A glutamate on a helix of TsaE, a tRNA threonylcarbamoyladenosine biosynthesis protein from Bacteroidia, meets four residues of the starting nanobody at once. Beside it lie hydrophobic side chains, a strand open to backbone pairing and loops bearing aspartates.

Target: MGDGTVFALYGDMGVGKTTLIKAICKELGVEETVTSPTFAIVNEYSLPDGAPVYHFDCYRVEKLEELVDLGFEEYVYSDALCFIEWPELVEPLLPEGTVKVTIRGRDNGSRVVDINR

Starting nanobody: QVQLVESGGRLVQTGGSLRLSCAASGDTFGRLRMGWFRQAPGKEREFVAAIIWFNGRTYYADSVAGRFTISRDNAKNTVALQMNSLKPEDTAIYYCAASAIGSEALVTRYWGQGTQVTVSS

In silico complex, binder last:
């Protein structure tokens, strides 16, 4: 596992987390419409070679058990590309090597991104 | 900001082989795809080969498939292009390219300065 496949995205509502996920998926050749999974918690997309991409939105999740019951660890340890919006509650379940992406807005309307492991 | 430095371009004869290398430095954690493009005199820049960083899958232009091989070395942050069975039409400036999450939360493409490959008859 030289490079991380799990991306945890931090930032306030409307700062551009989903927009960034859309841009990444487009760069990698995903053809499906990428939207935050408001009620299903997870959406699945396909890379051109058929490999899955999992997109989580944990905004509405209230308890860690909901994600455990969904099988969250099976997704993030599957070697598939995973994007997680609002990852704060699920931090205990994230694999070592998860790429942490923090997006902050500036006063001039631009955005700053910080990427850490 | 990702910086890319190519090396290995030179003059070779038709049928020969050449290996190009590209070293990446800077903020490389958000890397998505790395690869090679080329531009011959009077032509548009064209795709040659790419590798998807997280899973290692490779893609090639039809004109080079079977002759060129892209590879990566994660430990050294490098991408290489092995070019075999070279033809005069492979003559071009070869550019390393990387797409990555940029400092403004956008997917940004970065380019090297290019390395000249010339294939003589």
């Amino acid at each position: 596992m030289g490079d991380g496949t799990v991306f945890a995205l931090y930032g306030d509502m409307g700062v551009g987390k989903t927009t960034l996920i859309k841009a990444i998926c487009k760069e990698l050749g995903v053809e499906e419409t990428v939207t935050s999974p408001t009620f299903a918690i997870v959406n699945e997309y396909s890379l051109p070679d058929g490999a899955p991409v999992y997109h989580f939105d944990c905004y509405r999740v209230e308890k860690l058990e909901e994600l455990v019951d969904l099988g969250f660890e099976e997704y993030v340890y599957s070697d598939a590309l995973c994007f997680i919006e609002w990852p704060e509650l699920v931090e205990p379940l994230l694999p070592e090597g998860t790429v942490k992406v923090t997006i902050r807005g500036r006063d001039n309307g631009s955005r700053v991104v910080d990427i850490n492991r | 900001q990702v910086q890319l430095v190519e090396s290995g371009g030179r003059l070779v004869q038709t049928g020969g082989s050449l290996r190009l290398s590209c070293a990446a430095s800077g903020d490389t954690f958000g890397r998505l795809r790395m690869g090679w493009f080329r531009q011959a005199p009077g032509k548009e820049r064209e795709f040659v080969a790419a590798i998807i960083w997280f899973n290692g899958r490779t893609y090639y232009a039809d004109s080079v498939a079977g002759r060129f091989t892209i590879s990566r070395d994660n430990a050294k942050n490098t991408v290489a292009l092995q070019m075999n069975s070279l033809k005069p039409e492979d003559t071009a400036i070869y550019y390393c390219a990387a797409s990555a999450i940029g400092s403004e939360a956008l997917v940004t493409r970065y380019w090297g300065q290019g390395t000249q490959v010339t294939v003589s008859s």

All structures and outcomes here are a model's predictions, plausible but untested by experiment. Residues are numbered sequentially along each chain, without an antibody numbering scheme.

## Arg57 to alanine

The binder's Arg57, in CDR2, forms a salt bridge with target Asp49, so what does R57A do? It brings a large predicted loss, and the model cannot place the nanobody reliably. Alanine probably lacks both the reach and the charge to hold that loop.

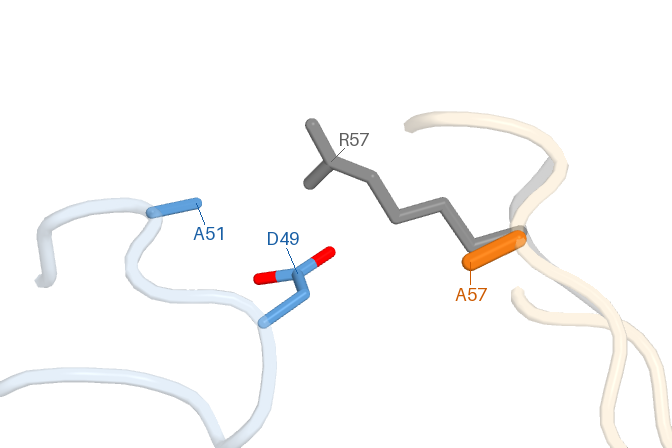
R57A overlaid on the earlier pose near target Asp49 and Ala51, with the old side chain gray, the new one orange and target residues blue. Dashes in these pictures mark polar contacts in a single prediction; the description keeps to bonds found in a majority of the models.

## Two larger residues in CDR3

What happens with G102Q and A105Y, where the glycine grazes target Val113 and the alanine rests on target Ile103? The pair is computed to be unfavorable. Neither new residue keeps a steady contact, and binder Ser103 loses its backbone hydrogen bond to target Val113. Added bulk at either position may disturb the strand pairing.

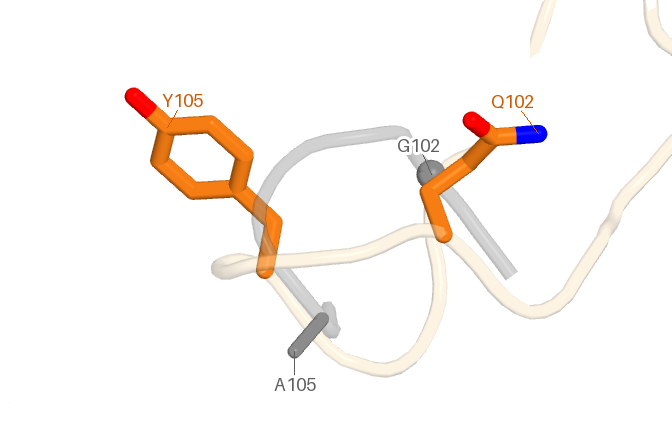
G102Q and A105Y, with the old binder overlaid on the new pose.

## Arg109 to lysine

How does R109K affect CDR3, whose Arg109 forms a salt bridge with the target's glutamate, Glu27? Predicted binding is about unchanged, and the swap is not kept. Lysine only brushes Glu27, while binder Leu32 gains contact with it and binder Phe54 leaves target Thr5. This particular bridge seems dispensable.

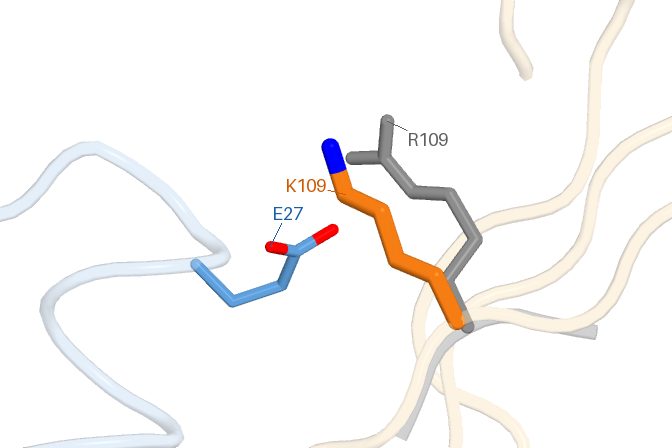
R109K beside target Glu27.

## Two phenylalanines

Phe29 in CDR1 touches target Arg117, and Phe54 in CDR2 touches target Thr5, Leu47 and Leu81. What comes of F29L with F54S? The variant is predicted to bind better and becomes the best design so far.

Leu29 adds target Ile115, while Ser54 keeps only Thr5. Binder Ile52, Arg57 and Tyr59 gain target Leu47, Ala51 and Pro48, respectively. Smaller side chains may let CDR2 settle closer, though this variant cannot separate the swaps.

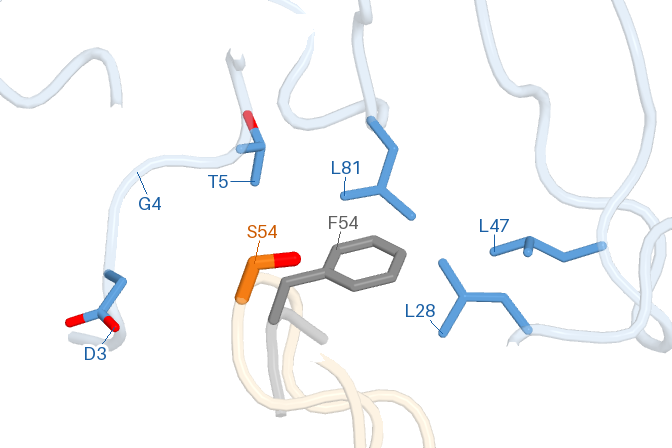
F54S among target Thr5, Leu47 and Leu81.

## Ile101 to arginine

What about I101R, at a CDR3 residue nestled against target Leu20, Ile24 and Ile115? The predicted loss is large, with no dependable pose. This hydrophobic patch likely offers nothing to compensate for burying a charge.

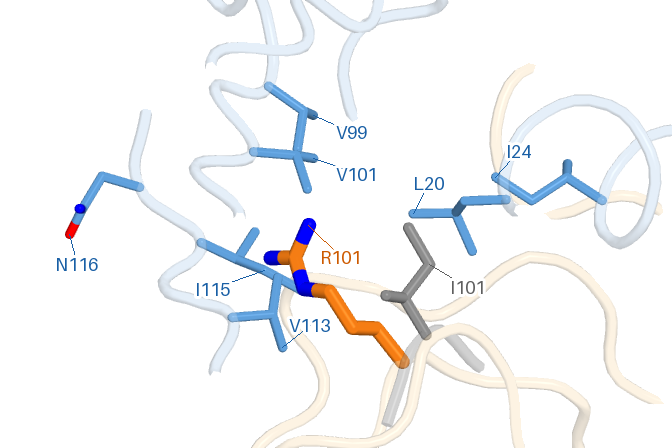
I101R overlaid on the earlier pose near target Leu20, Ile24 and Ile115.

## Leu106 to threonine

Leu106 in CDR3 only skims target Leu20, so how does L106T fare? It is computed to be favorable and is carried forward. Threonine touches Leu20 just as lightly, but binder Glu104 gains a hydrogen bond to the backbone of target Arg111. The benefit may come indirectly, through the loop's shape.

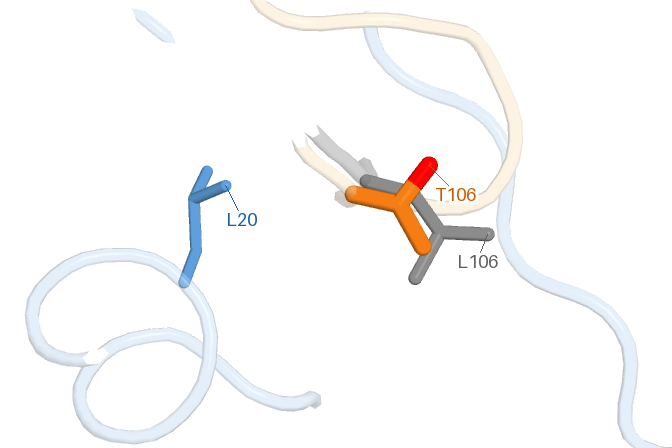
L106T beside target Leu20.

## Ser54 to arginine

What does S54R do, given that the binder's serine touches only target Thr5? It yields a predicted gain and joins the best design so far. Arg54 lies along target Asp3, Gly4, Thr5 and Phe7 and hydrogen bonds to the Gly4 backbone. These contacts apparently outweigh repulsion from nearby target Arg117.

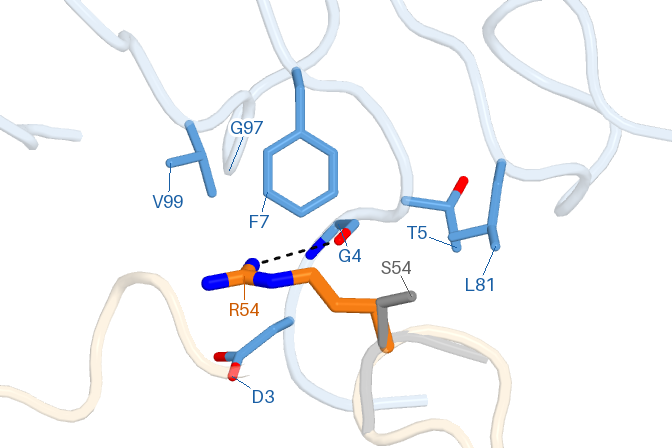
S54R alongside target Asp3, Gly4, Thr5 and Phe7.

## Arg33 to glutamine

Arg33 in CDR1 makes a salt bridge with target Glu27 and a hydrogen bond to its backbone. What follows from R33Q? The variant is predicted to bind far worse, and its placement is uncertain. A shorter, neutral, polar side chain seems a poor substitute against this helix.

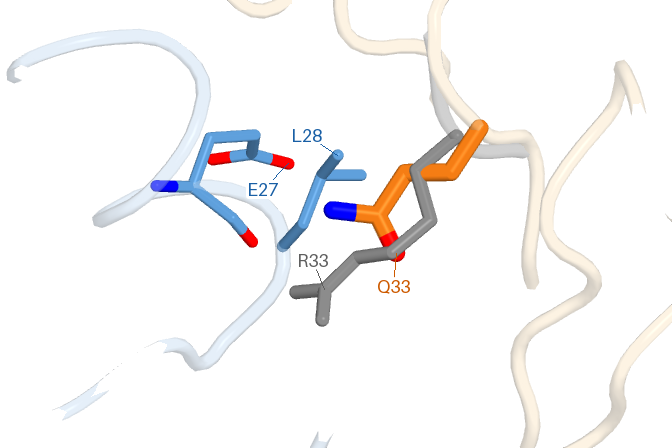
R33Q overlaid on the earlier pose near target Glu27 and Leu28.

## Ala105 to serine

With binder Ala105 now against target Ile103 and Arg111, what is the effect of A105S? It is computed to be strongly unfavorable, and no convincing pose emerges. Burying a hydroxyl may be costly, but the contacts do not explain so large an effect.

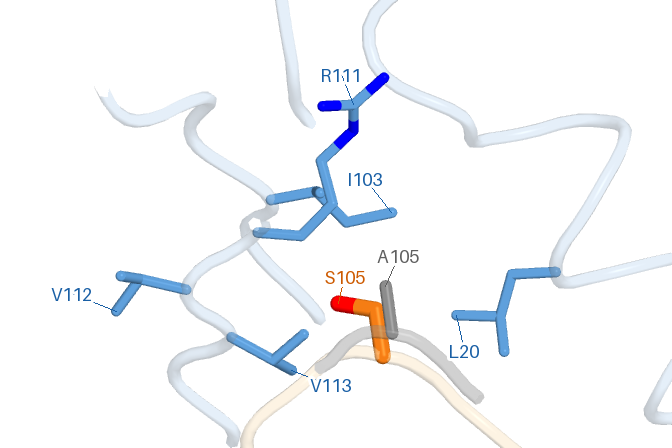
A105S overlaid on the earlier pose near target Ile103 and Arg111.

## Valine at 54, methionine at 105

Binder Arg54 lines the target's N-terminal segment, and binder Ala105 meets target Ile103 and Arg111. How do R54V and A105M fare together? The result is a large predicted loss.

Val54 touches target Thr5 and Leu81, without the bond to Gly4. Met105 adds target Gly16, Thr19 and Val113, yet binder Glu104 loses its hydrogen bond. The extra packing seemingly cannot repay what is lost.

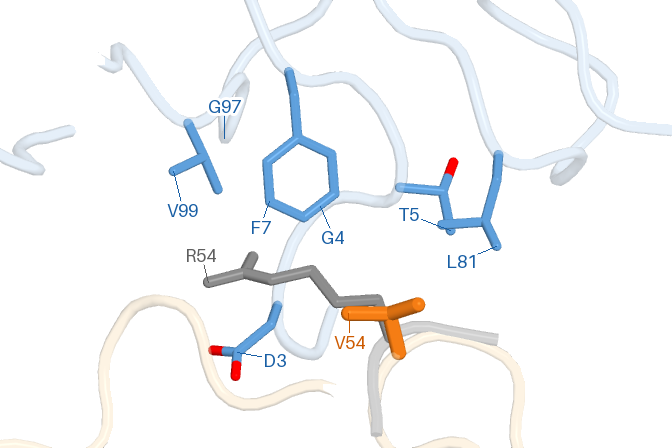
R54V near target Gly4, Thr5 and Leu81.

## Glutamine at 33, leucine at 52

What if R33Q, at the binder's contact with target Glu27, comes with I52L, where CDR2 leans on target Leu28 and Leu47? Predicted binding is far worse, without a trustworthy pose. R33Q did as much alone, so this says little about I52L.

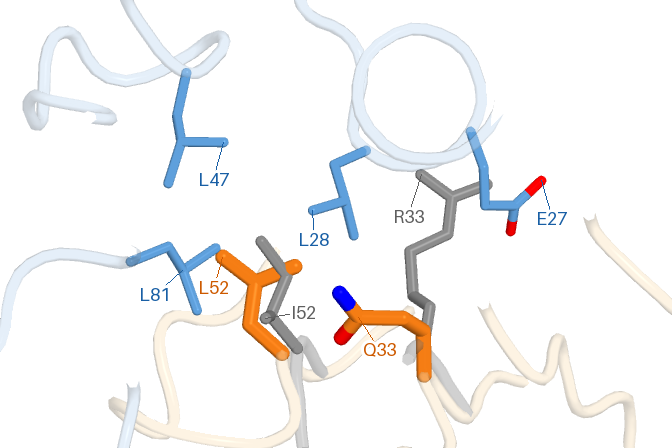
R33Q and I52L overlaid on the earlier pose near target Glu27, Leu28 and Leu47.

## Threonine at 103, phenylalanine at 109

Binder Ser103 pairs backbones with target Val113, and binder Arg109 bridges to target Glu27. What do S103T and R109F do? Together they are computed to be highly unfavorable, leaving the pose unresolved. Threonine's branch might crowd the strand, or the aromatic ring might suit Glu27 poorly.

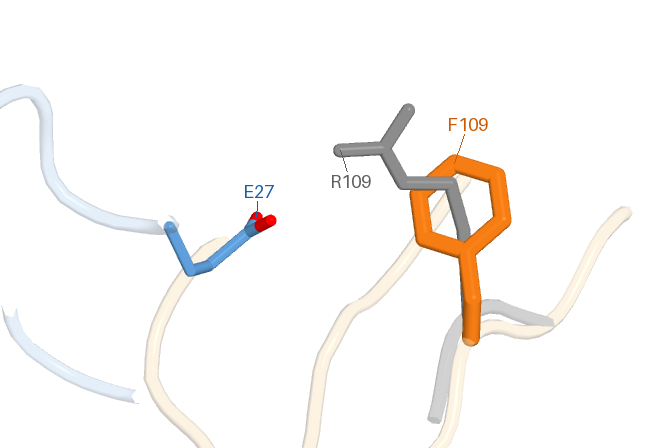
R109F overlaid on the earlier pose near target Glu27.

## Ile52 to leucine

And what of I52L alone, against target Leu28 and Leu47? A large predicted loss follows, with no reliable placement. Since the two side chains are hydrophobic isomers, the position of the branch probably matters.

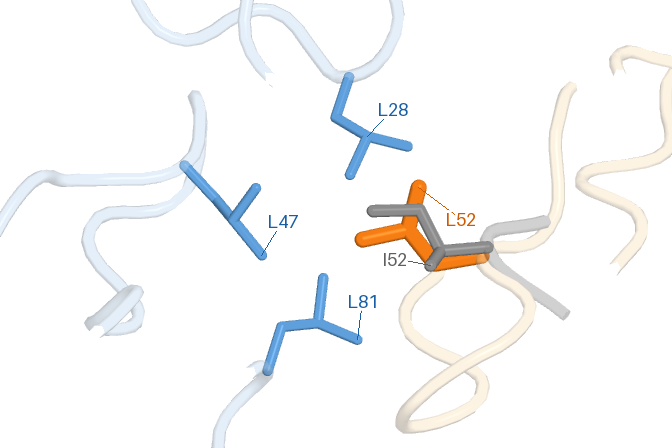
I52L overlaid on the earlier pose near target Leu28, Leu47 and Leu81.

## Arg54 to tyrosine

How does R54Y change things where the binder's arginine runs along target Asp3, Gly4, Thr5 and Phe7? The variant is predicted to bind worse. Tyrosine touches target Thr5 and Leu81 but misses the Gly4 hydrogen bond. Binder Ile52 and Arg57 also lose target Leu47 and Ala51, suggesting that the ring displaces CDR2.

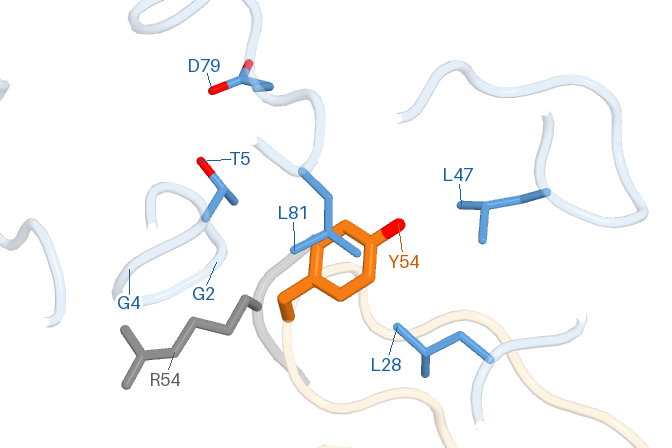
R54Y near target Thr5, Leu47 and Leu81.

## Tyrosine at 29, methionine at 54

Binder Leu29 now contacts target Val99, Ile115, Asn116 and Arg117, while binder Arg54 bonds to target Gly4. Where do L29Y and R54M lead? They give a predicted loss.

Tyr29 gains a hydrogen bond to the Arg117 backbone but leaves Val99. Met54 touches target Phe7 and Leu81 and forfeits the Gly4 bond. Either trade could be responsible.

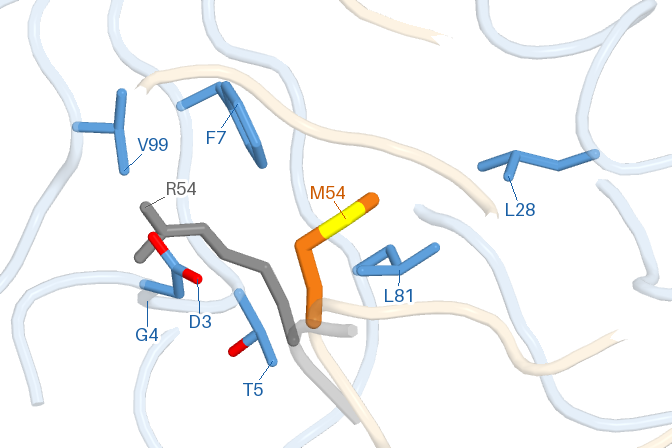
R54M near target Gly4, Phe7 and Leu81.

## Isoleucine at 54, methionine at 105

What happens when R54I, at the contact with the target's N-terminal segment, joins A105M, beside target Ile103 and Arg111? The combination is computed to be very unfavorable. Ile54 meets target Phe7 and Leu81, and Met105 again spreads to target Gly16, Thr19 and Val113. The hydrogen bonds to target Gly4 and Arg111 both vanish, which may account for the loss.

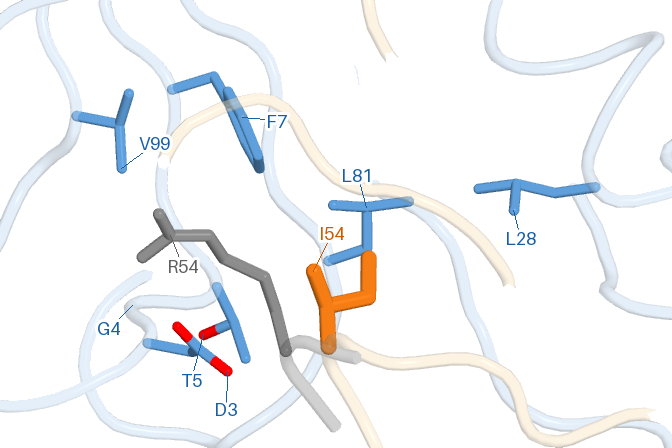
R54I near target Gly4, Phe7 and Leu81.

## Leu29 to phenylalanine

The binder's Leu29 spans target Val99 and the last three target residues, so what does L29F do? This variant is predicted to bind worse. Phenylalanine keeps only target Arg117, binder Arg54 loses target Asp3, and binder Glu104 loses its hydrogen bond. Leucine seems the closer fit, and likely contributed to the earlier paired gain.

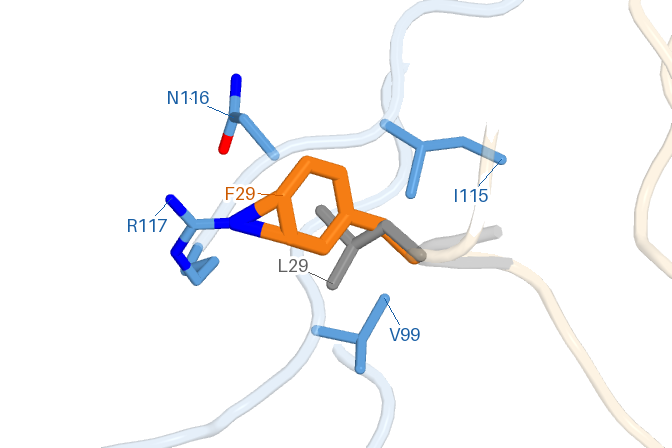
L29F near target Val99, Ile115, Asn116 and Arg117.

## Phenylalanine at 29, leucine at 33

What if L29F, at that same patch, accompanies R33L, which replaces a salt bridge partner of target Glu27? The pair is computed to be unfavorable. Phe29 again touches only target Arg117, while Leu33 rests on target Glu27 and Leu28. The loss is milder than with R33Q, so hydrophobic packing may partly stand in for the bridge.

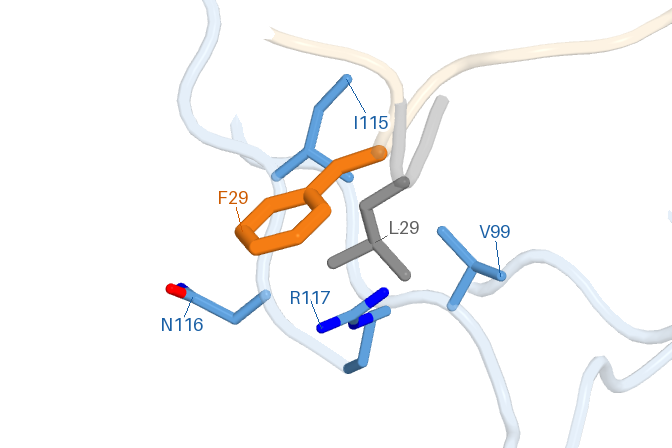
L29F beside target Val99, Ile115 and Arg117.

## Leu29 to aspartate

How does L29D fare where the binder's leucine meets target Val99, Ile115, Asn116 and Arg117? The predicted loss is large. The pose shifts, and aspartate finds no lasting contact, even with Arg117. A charge probably suits the hydrophobic Val99 and Ile115 poorly.

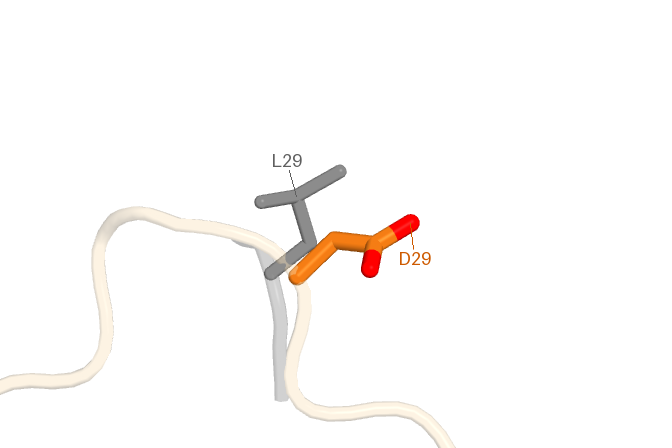
L29D, with the old binder overlaid on the new pose.

## What this target wants

The best design overall carries F29L, F54R and L106T. It is predicted to bind far better than the start, with a confidently modelled interface.

Final nanobody: QVQLVESGGRLVQTGGSLRLSCAASGDTLGRLRMGWFRQAPGKEREFVAAIIWRNGRTYYADSVAGRFTISRDNAKNTVALQMNSLKPEDTAIYYCAASAIGSEATVTRYWGQGTQVTVSS

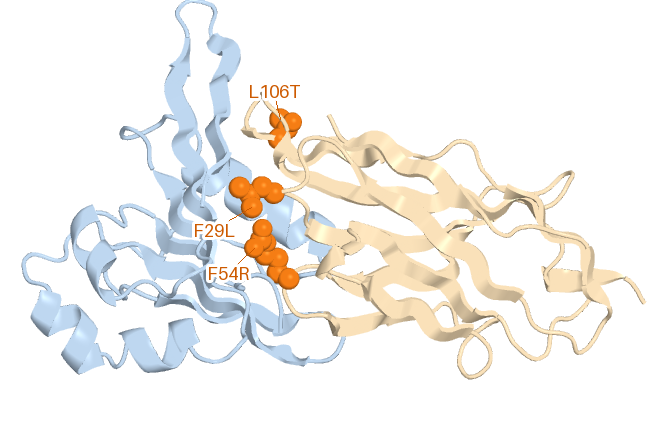
The final complex, with the target pale blue, the binder pale orange and side chains that differ from the start as orange spheres.

The predictions favor closely fitted hydrophobic residues on the binder: Leu29 against target Val99 and Ile115, Ile52 against target Leu28 and Leu47, Ile101 against target Leu20 and Ile24, and a small Ala105 beside target Ile103.

Around these, they favor arginines at binder positions 33, 54 and 57, reaching target Glu27, the Gly4 backbone and Asp49, respectively. In CDR3 they favor threonine over leucine at 106, along with intact hydrogen bonds to the backbones of target Arg111 and Val113. Position 109 accepts arginine or lysine.

The model argues against charges on the hydrophobic patches, aromatic rings at binder positions 29 and 54, leucine at 52 and serine at 105. Bulk at 105 also looks risky, though it appears only alongside other swaps.